Reading the interface of a minibinder for an FCP1 homology domain

The surface this binder covers is a patch of helices and neighbouring loops, with aromatic and other nonpolar side chains set among polar and charged ones. It belongs to an FCP1 homology domain-containing protein from Burkholderiales, and the sequence here may be just one domain of that protein.

The target sequence: MSNRPVILLDFDDVIVLNRPGEFGGFHVPATQVLVEALTEHGAQVVITTSWLRFMMREAFQNLFTNTGLEVLSKNMHDAWEAPQNRGETRAQAIDRWLAAHHRGEPYVILDDELSGTGLLRSVHDRRGRLVLCKENVGLHQGHMAAIRAALSRPSDRRASRRGTTPL

The starting binder, a helical miniprotein of 87 residues: GAGWEKIFNEEELELFYKLLRRLLKALKTNPDLKKIVKKAKETGDYEEIIKIIKEAMKDNPDLLDKILKKKGNELMKEIAELLAYIV

Here is the predicted structure of the unmutated complex.
Amino acid sequence: MSNRPVILLDFDDVIVLNRPGEFGGFHVPATQVLVEALTEHGAQVVITTSWLRFMMREAFQNLFTNTGLEVLSKNMHDAWEAPQNRGETRAQAIDRWLAAHHRGEPYVILDDELSGTGLLRSVHDRRGRLVLCKENVGLHQGHMAAIRAALSRPSDRRASRRGTTPL
Amino acid sequence: GAGWEKIFNEEELELFYKLLRRLLKALKTNPDLKKIVKKAKETGDYEEIIKIIKEAMKDNPDLLDKILKKKGNELMKEIAELLAYIV
């Protein structure tokens, strides 16, 4: 089993700003944060975006490679996707993925306030595993401290649970 | 979430994603369409891909009308660029 941390990655309003007339690639400040976090922690990516409804693994790999993000293509988890079944919330899709594939490694959920609404005040949020990006803003350097905290091993004896409160 | 969820209800979204999947398959497997994609990326001119999208949507005019009402060909160009980058 890989011990590498996991980044559960949404696209829209995280690394893609869906402004009509502006999609010509990923939002570079956001992808710089993502790539830095991924490389710094040796993390793997699991795709959660609704783009899973029309894209398979190869399509994401091509998208990443063709937009200068080959490091993401090379670091997709073996169980690389967490699609939402019909009627499912984002939180339910993530919980299903974690139940099947998570083996105790650190993880962080990168989502936006709209699709990630059900994650707010969830166990993931209370344990410091959730980063919610604002609509039309996306991932930025101000999120890095929370990402690092989630992807680092907790300093852990069970006497301390301070790391479960979101910063 | 995708911005298309703001344009389409769930039934329309399913149909739109089926059309996108069919388009992606055609763009990846048809040599003539592959050349169109390569030319579009090299020149920045996505009009041929936009025409392919419109043709694929011709039996679903309500979907096409909603895209065009939102921002005309600019949203179509965004869809065309995305398809070109993922094939």
């Amino acid at each position: 089993m890989s011990n590498r941390p996991v980044i559960l990655l949404d696209f829209d309003d995280v690394i893609v700003l869906n402004r009509p007339g502006e999609f010509g690639g990923f939002h570079v400040p956001a992808t710089q944060v993502l790539v830095e976090a991924l490389t710094e922690h040796g993390a793997q990516v699991v795709i959660t975006t609704s783009w899973l409804r029309f894209m398979m693994r190869e399509a994401f790999q091509n998208l990443f490679t063709n937009t200068g993000l080959e490091v993401l293509s090379k670091n997709m988890h073996d169980a690389w996707e967490a699609p939402q079944n019909r009627g499912e919330t984002r939180a339910q899709a993530i919980d299903r993925w974690l139940a099947a594939h998570h083996r105790g490694e650190p993880y962080v959920i990168l989502d936006d306030e709209l699709s990630g609404t059900g994650l707010l005040r969830s166990v993931h949020d209370r344990r410091g595993r959730l980063v919610l990006c604002k609509e039309n803003v996306g991932l930025h350097q101000g999120h890095m401290a929370a990402i690092r905290a989630a992807l680092s091993r907790p300093s852990d004896r069970r006497a301390s649970r301070r790391g479960t409160t979101p910063l | 979430g995708a911005g298309w969820e703001k344009i389409f209800n769930e039934e329309e979204l399913e149909l739109f994603y089926k059309l996108l999947r069919r388009l992606l398959k055609a763009l990846k497997t048809n040599p003539d369409l592959k050349k169109i994609v390569k030319k579009a990326k090299e020149t920045g001119d996505y009009e041929e891909i936009i025409k392919i999208i419109k043709e694929a949507m011709k039996d679903n005019p309500d979907l096409l009308d909603k895209i065009l009402k939102k921002k005309g060909n600019e949203l179509m160009k965004e869809i065309a660029e995305l398809l070109a980058y993922i094939v």

Nothing here is measured: the structures are computed, and the effect of each swap is inferred from how a model rates the interface. Every variant is built on the current lead, the best design up to that point, and is compared with it. The starting binder is the first lead, and swaps carry forward only when a variant replaces the lead.

1. What is your call on L20H: keep, cut, or indifferent? Cut; predicted binding worsens sharply. L20, in the binder's second helix, rests against the aromatic ring of the target's F54. Histidine still reaches that ring, so the loss is not simply a missing contact. A likely explanation is fit: a flat, partly polar imidazole is a poor substitute for the branched hydrocarbon of leucine in this spot.

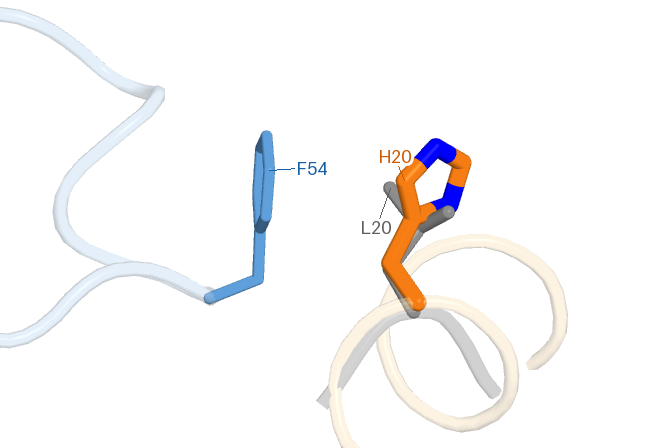
L20H beside the target's F54, with the old side chain in gray, the new one in orange and target residues in blue. The close-ups each come from a single predicted structure, whose polar contacts are dashed; a bond that most other predictions lack is treated as absent in the text.

2. Does the W4D variant lose affinity for the target? Yes, the model predicts a loss. W4, in the binder's first helix, also lies against target F54, whereas the short, charged aspartate finds no lasting partner. The binder shifts, its K6 loses a salt bridge to target E135, and its Y17 gains a hydrogen bond to target S50. That bond apparently cannot make up for what is lost with the large indole ring.

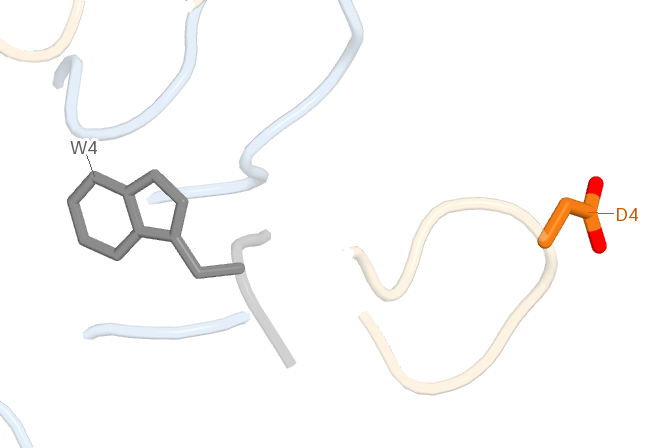
W4D, with the old binder laid onto the new pose and no target residue near enough to be drawn.

3. Would you label L20E/L82I a gain, a loss, or neutral for binding? A large predicted loss. In the lead, binder L20 touches target F54, while L82, in the sixth helix, nestles among target W51, F54 and L63. The model cannot place the variant with confidence, so its contacts are unknown. Putting a charge against F54 is plausibly costly, and isoleucine branches closer to the backbone than leucine does, but the blame cannot be divided between the swaps.

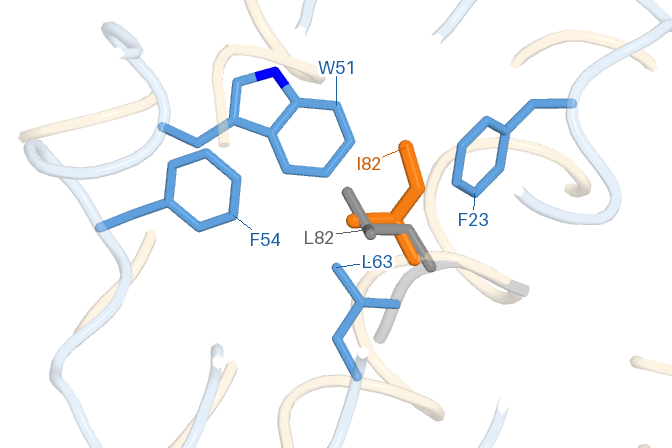
L82I near target F23, W51, F54 and L63, with the variant laid onto the earlier design's pose.

4. Keep, cut, or indifferent: where does L82W/I86H fall? Cut; modelled binding is far weaker. Both positions lie in the binder's sixth helix, where L82 meets target W51, F54 and L63, and I86 meets M55 and L63 while its backbone hydrogen-bonds to N62. Again no reliable placement emerges. Introducing rings on successive turns of the helix may crowd this nonpolar patch, though either swap could be responsible.

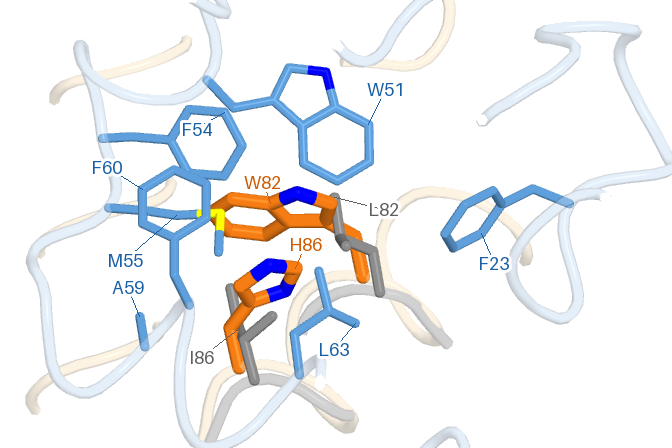
L82W/I86H laid onto the earlier design's pose, near target residues including W51, F54, M55 and L63.

5. Does Y85F cost the binder affinity? No, it is predicted to gain affinity, and this variant becomes the current lead. Y85, near the end of the sixth helix, contributes a backbone hydrogen bond to target N66. Phenylalanine instead settles among the target's G24, G25, F26, W51, L63 and T67. The only chemical difference is the missing hydroxyl, which suggests that a pure hydrocarbon side chain enters this largely nonpolar niche more easily.

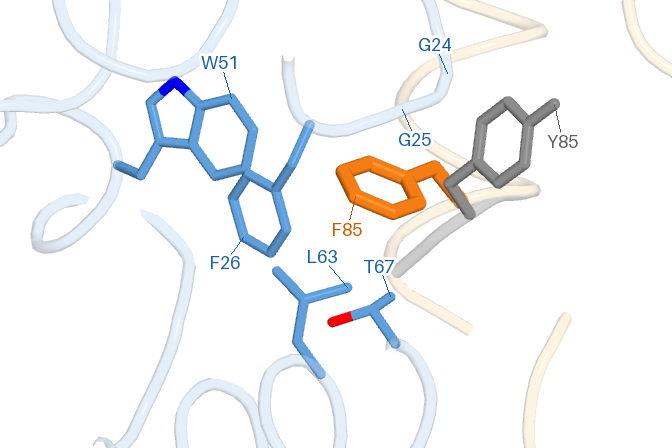
Y85F among target G24, G25, F26, W51, L63 and T67, with the old binder laid onto the new pose.

6. Is Y17E a gain, a loss, or neutral? A loss in predicted binding. Y17, in the binder's second helix, lies across target R53 and F54. Glutamate keeps touching both and even adds a salt bridge to R53. The broad tyrosine ring, which suits both an arginine and another aromatic ring, is probably worth more here than an ion pair that has to compete with water.

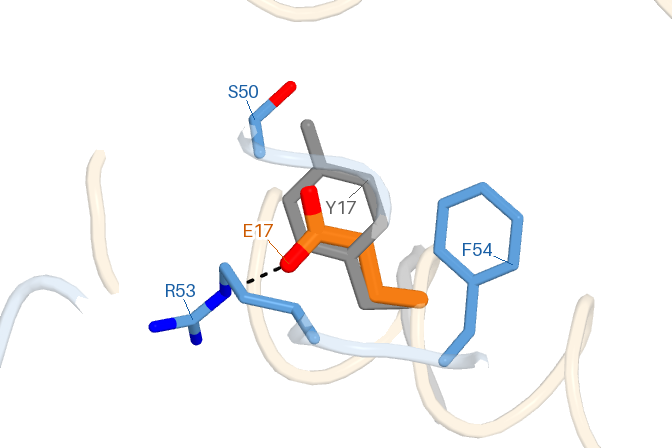
Y17E next to the target's S50, R53 and F54.

7. How would you call L20F: keep, cut, or indifferent? Cut; binding is expected to worsen. Phenylalanine preserves this second-helix position's contact with target F54 and is thoroughly nonpolar, so the contacts alone do not explain the drop. Taken with the larger loss for histidine, it suggests that the site prefers leucine's shape to a ring, and that polarity adds a further penalty.

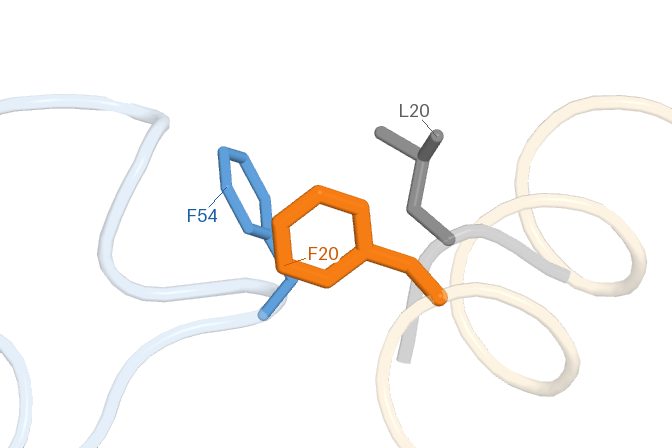
L20F alongside the target's F54.

8. Does the E14N/L82V variant give up affinity? Yes, computed affinity falls. In the second helix, binder E14 forms a salt bridge with target R86, which asparagine trades for a hydrogen bond to R53. In the sixth, L82 touches target W51 and F54 in this lead, while the shorter valine touches F23 and W51 and no longer reaches F54. Either the lost charge pair or the reduced reach could account for the result.

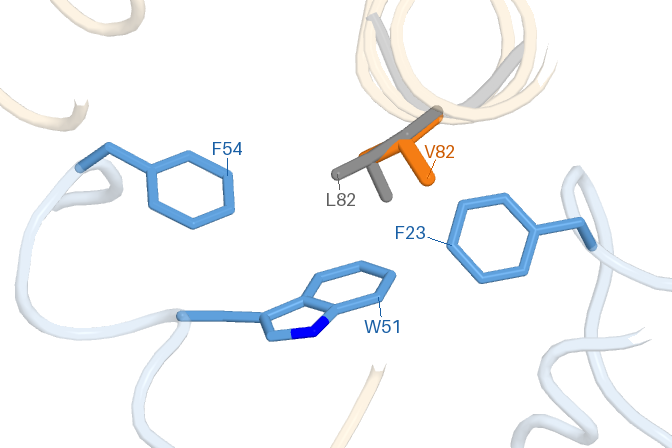
L82V with the target's F23, W51 and F54.

9. Gain, loss, or neutral: which label fits E5D? Neutral, according to the prediction, so the lead stands. E5, in the binder's first helix, hydrogen-bonds to target S50. Aspartate carries the same charge on a shorter arm and holds no persistent contact. The bond seems to contribute little, perhaps because water can satisfy the serine just as well.

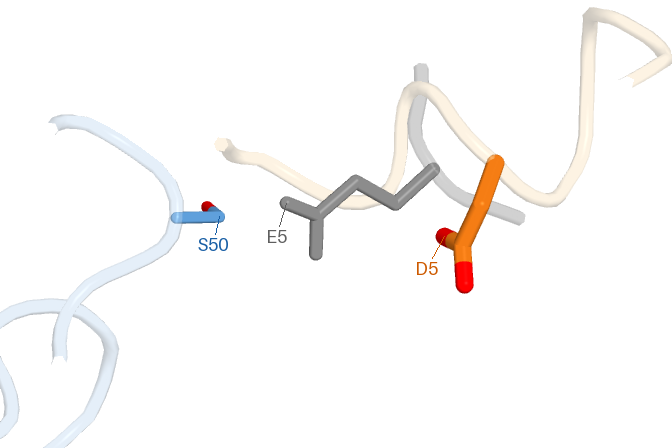
E5D near the target's S50.

10. Is E81Y one to keep, one to cut, or a matter of indifference? Indifferent; modelled binding is flat, and the swap is not carried forward. E81, in the sixth helix, touches target F23. Tyrosine extends that contact along the loop to G24 and G25, and binder E78 comes to rest against target N18. Covering more of this loop evidently does not guarantee a better interface.

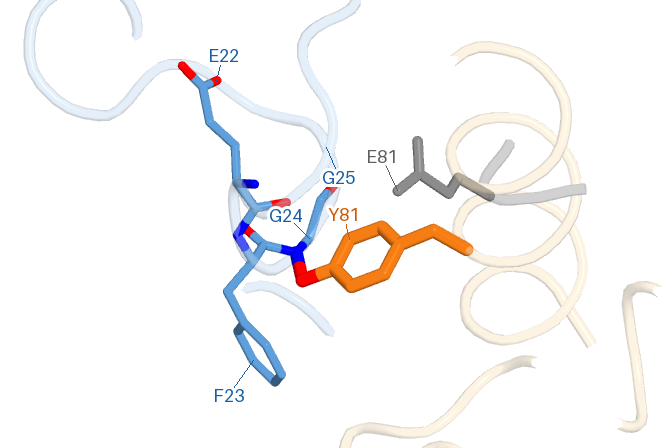
E81Y beside the target loop of E22, F23, G24 and G25.

11. Does the I86S variant lose affinity? No, predicted affinity rises, and it takes over as the current lead, with Y85F retained. Before the swap, I86 at the end of the sixth helix presses against target W51, F54 and M55. Serine gives up that packing, and its backbone hydrogen-bonds to target N62. Elsewhere, the backbone of binder G1 bonds to target D112 and S115, and binder E78 bonds to the backbone of target G21. A small residue may let the binder seat more comfortably, which would also fit the poor showing of the variant with histidine here.

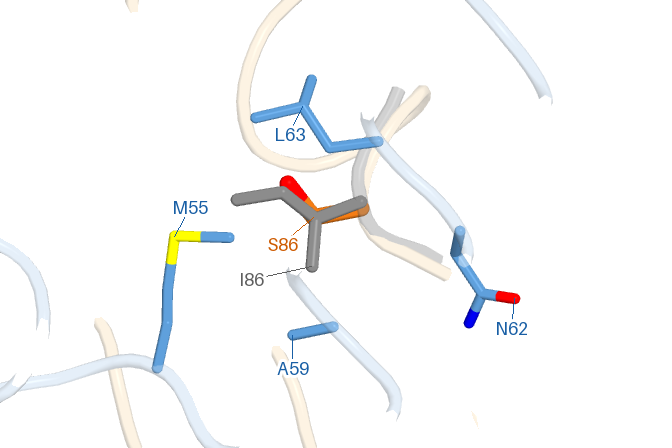
I86S near target M55, A59, N62 and L63, with the old binder laid onto the new pose.

12. Should K41R be labelled a gain, a loss, or neutral? Neutral in the model, so lysine stays. Position 41, in the binder's third helix, only grazes target N66 with either positive side chain. Further away, binder A2 gains a backbone hydrogen bond to target D12 and W4 regains contact with F54, while the bonds that G1 and E78 just acquired disappear. These look like interchangeable arrangements, so those bonds are a doubtful explanation for the benefit of I86S.

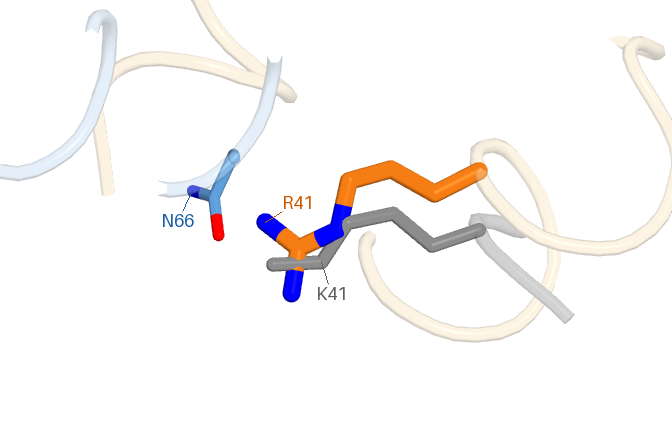
K41R near the target's N66.

13. What is the call on G1P/G3A: keep, cut, or indifferent? Keep; predicted binding improves, and both swaps join Y85F and I86S in the current lead. At the binder's N-terminal tip, G1 makes backbone hydrogen bonds to target D112 and S115, whereas proline bonds to N18 and leans on L114. At the start of the first helix, G3 merely brushes target D12, whereas alanine sits against N18. Binder A2 also bonds to D12 and W4 engages W51 and F54, though E78 lets go of G21. Replacing flexible glycines probably steadies this end and adds nonpolar surface, but neither swap can be credited alone.

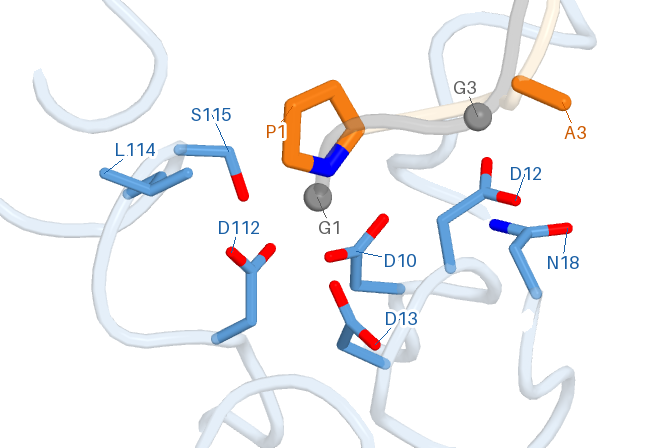
G1P/G3A among target residues including D12, N18, D112, L114 and S115.

14. Does A3P/E78A weaken the binder's affinity? No, computed affinity is about the same, and the lead is unchanged. Proline at the start of the first helix touches target N18 just as alanine does. In the sixth helix, trimming E78 to alanine removes its contact with target F23. Unless the swaps offset each other, position 3 accepts either compact side chain and position 78 contributes little.

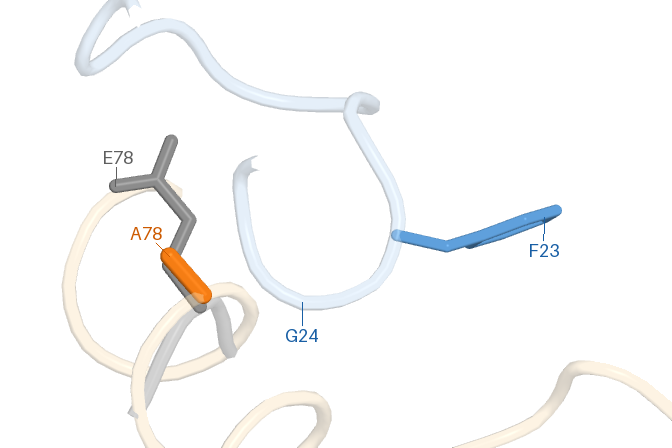
E78A near the target's F23 and G24.

15. Which label suits R21K: gain, loss, or neutral? Neutral for predicted binding, so arginine remains. R21, in the binder's second helix, hydrogen-bonds to the backbone of target R53 and lies along F54. Lysine drops the bond but keeps the packing. The hydrocarbon stem that these side chains share may matter more than the exact group at the tip.

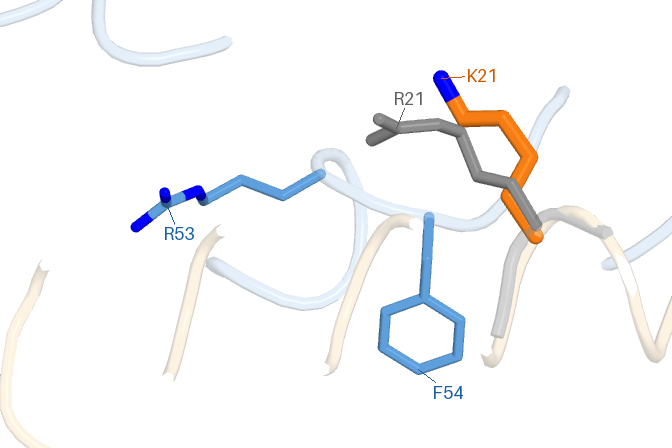
R21K beside the target's R53 and F54.

16. Would you keep K71E, cut it, or be indifferent? Indifferent; expected binding hardly moves, and the lead stays. K71, in a binder loop ahead of the sixth helix, skims target P20, and glutamate makes no consistent contact. Even a charge reversal seems harmless where there is no charged partner across the interface.

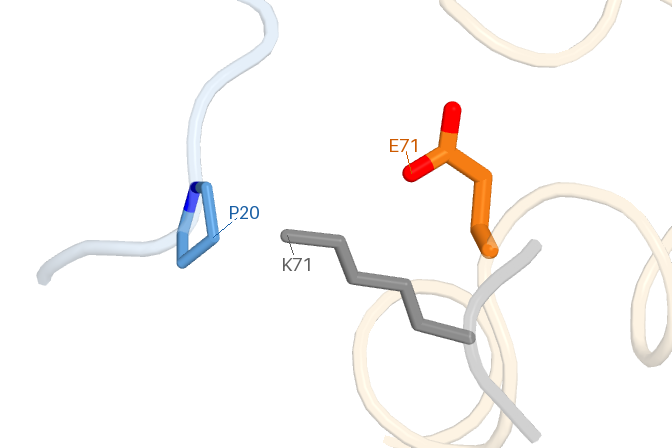
K71E near the target's P20.

17. Does the E78R/F85I variant lose affinity for the target? No, predicted affinity is preserved, though the variant does not displace the lead. Both positions are in the sixth helix, and arginine at 78 touches target F23 as glutamate does. By now F85 has left its earlier niche: it rests on target N66, with its backbone hydrogen-bonded to N66 and to the backbone of L63. Isoleucine keeps those bonds and rests on L63 instead. Barring compensation between the swaps, position 85 does not need a ring in this setting.

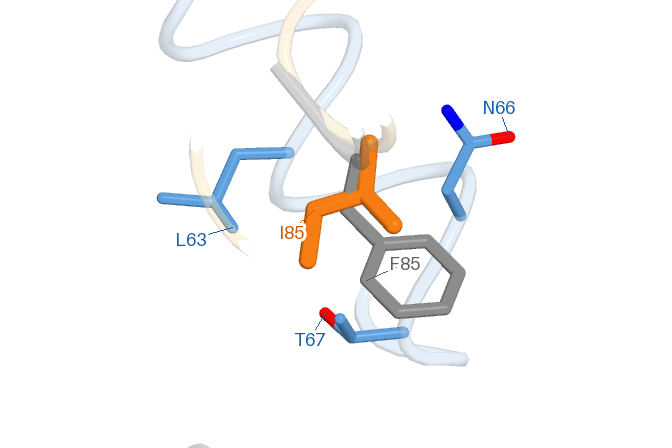
F85I with the target's L63, N66 and T67.

18. Is N73G best described as a gain, a loss, or neutral? Neutral in the prediction, and it is not adopted. Position 73, in the binder's sixth helix, has no sustained contact with the target as either asparagine or glycine. Glycine can destabilize a helix, but any such cost does not show in the modelled interface.

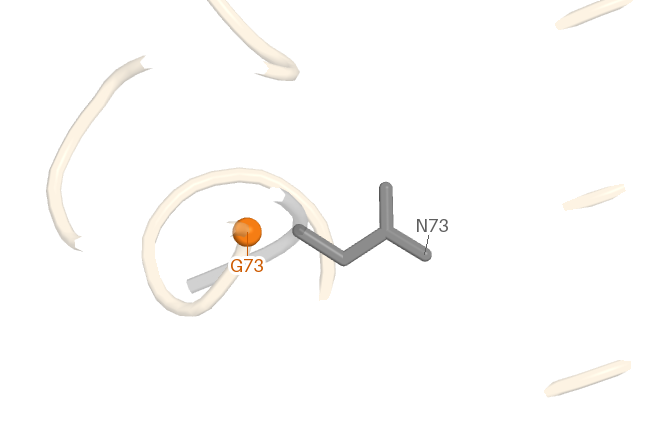
N73G, with no target residue close enough to be drawn.

The best design overall is the lead from variant 13, carrying G1P/G3A/Y85F/I86S. Its predicted binding is far better than that of the starting binder, and the model is confident of its interface.

The final sequence: PAAWEKIFNEEELELFYKLLRRLLKALKTNPDLKKIVKKAKETGDYEEIIKIIKEAMKDNPDLLDKILKKKGNELMKEIAELLAFSV

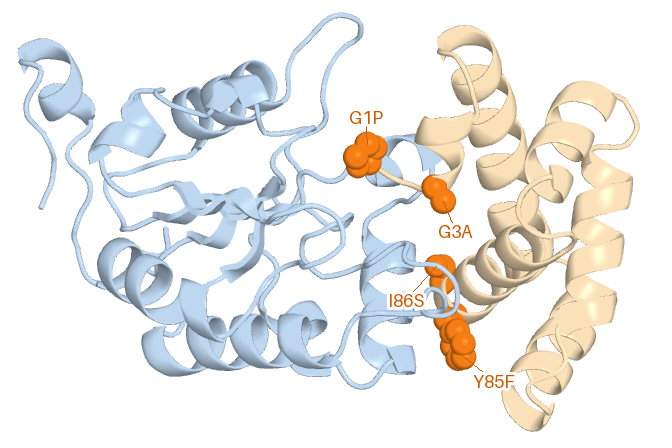
The whole final complex, with the target in pale blue, the binder in pale orange and side chains that differ from the start as orange spheres.

What the predictions favor on this target is, above all, well-fitted cover for F54 and its neighbours W51 and L63. The binder's W4, Y17, L20, R21, L24 and L82 all converge on F54. Single swaps favor the aromatic residues at 4 and 17 over acidic ones, and leucine at 20 over either ring tested. Leucine is also the safest choice at 82, although every alternative comes paired with another swap.

At the binder's C-terminal end, the predictions favor a hydrocarbon side chain at 85 and a small one at 86, with the backbone hydrogen-bonding to target N62, L63 and N66. At the N-terminal end, they favor proline at 1 together with alanine at 3, against target N18 and L114. Around this core, binder K6, E10 and E14 pair with target E135, R53 and R86, though none of these salt bridges is tested alone. Positions 5, 41, 71, 73, 78 and 81 appear tolerant of the swaps tried, and lysine can stand in at 21.

The predictions argue against placing acidic side chains on F54, adding bulk at both 82 and 86, and giving up a well-fitted ring merely to gain a salt bridge.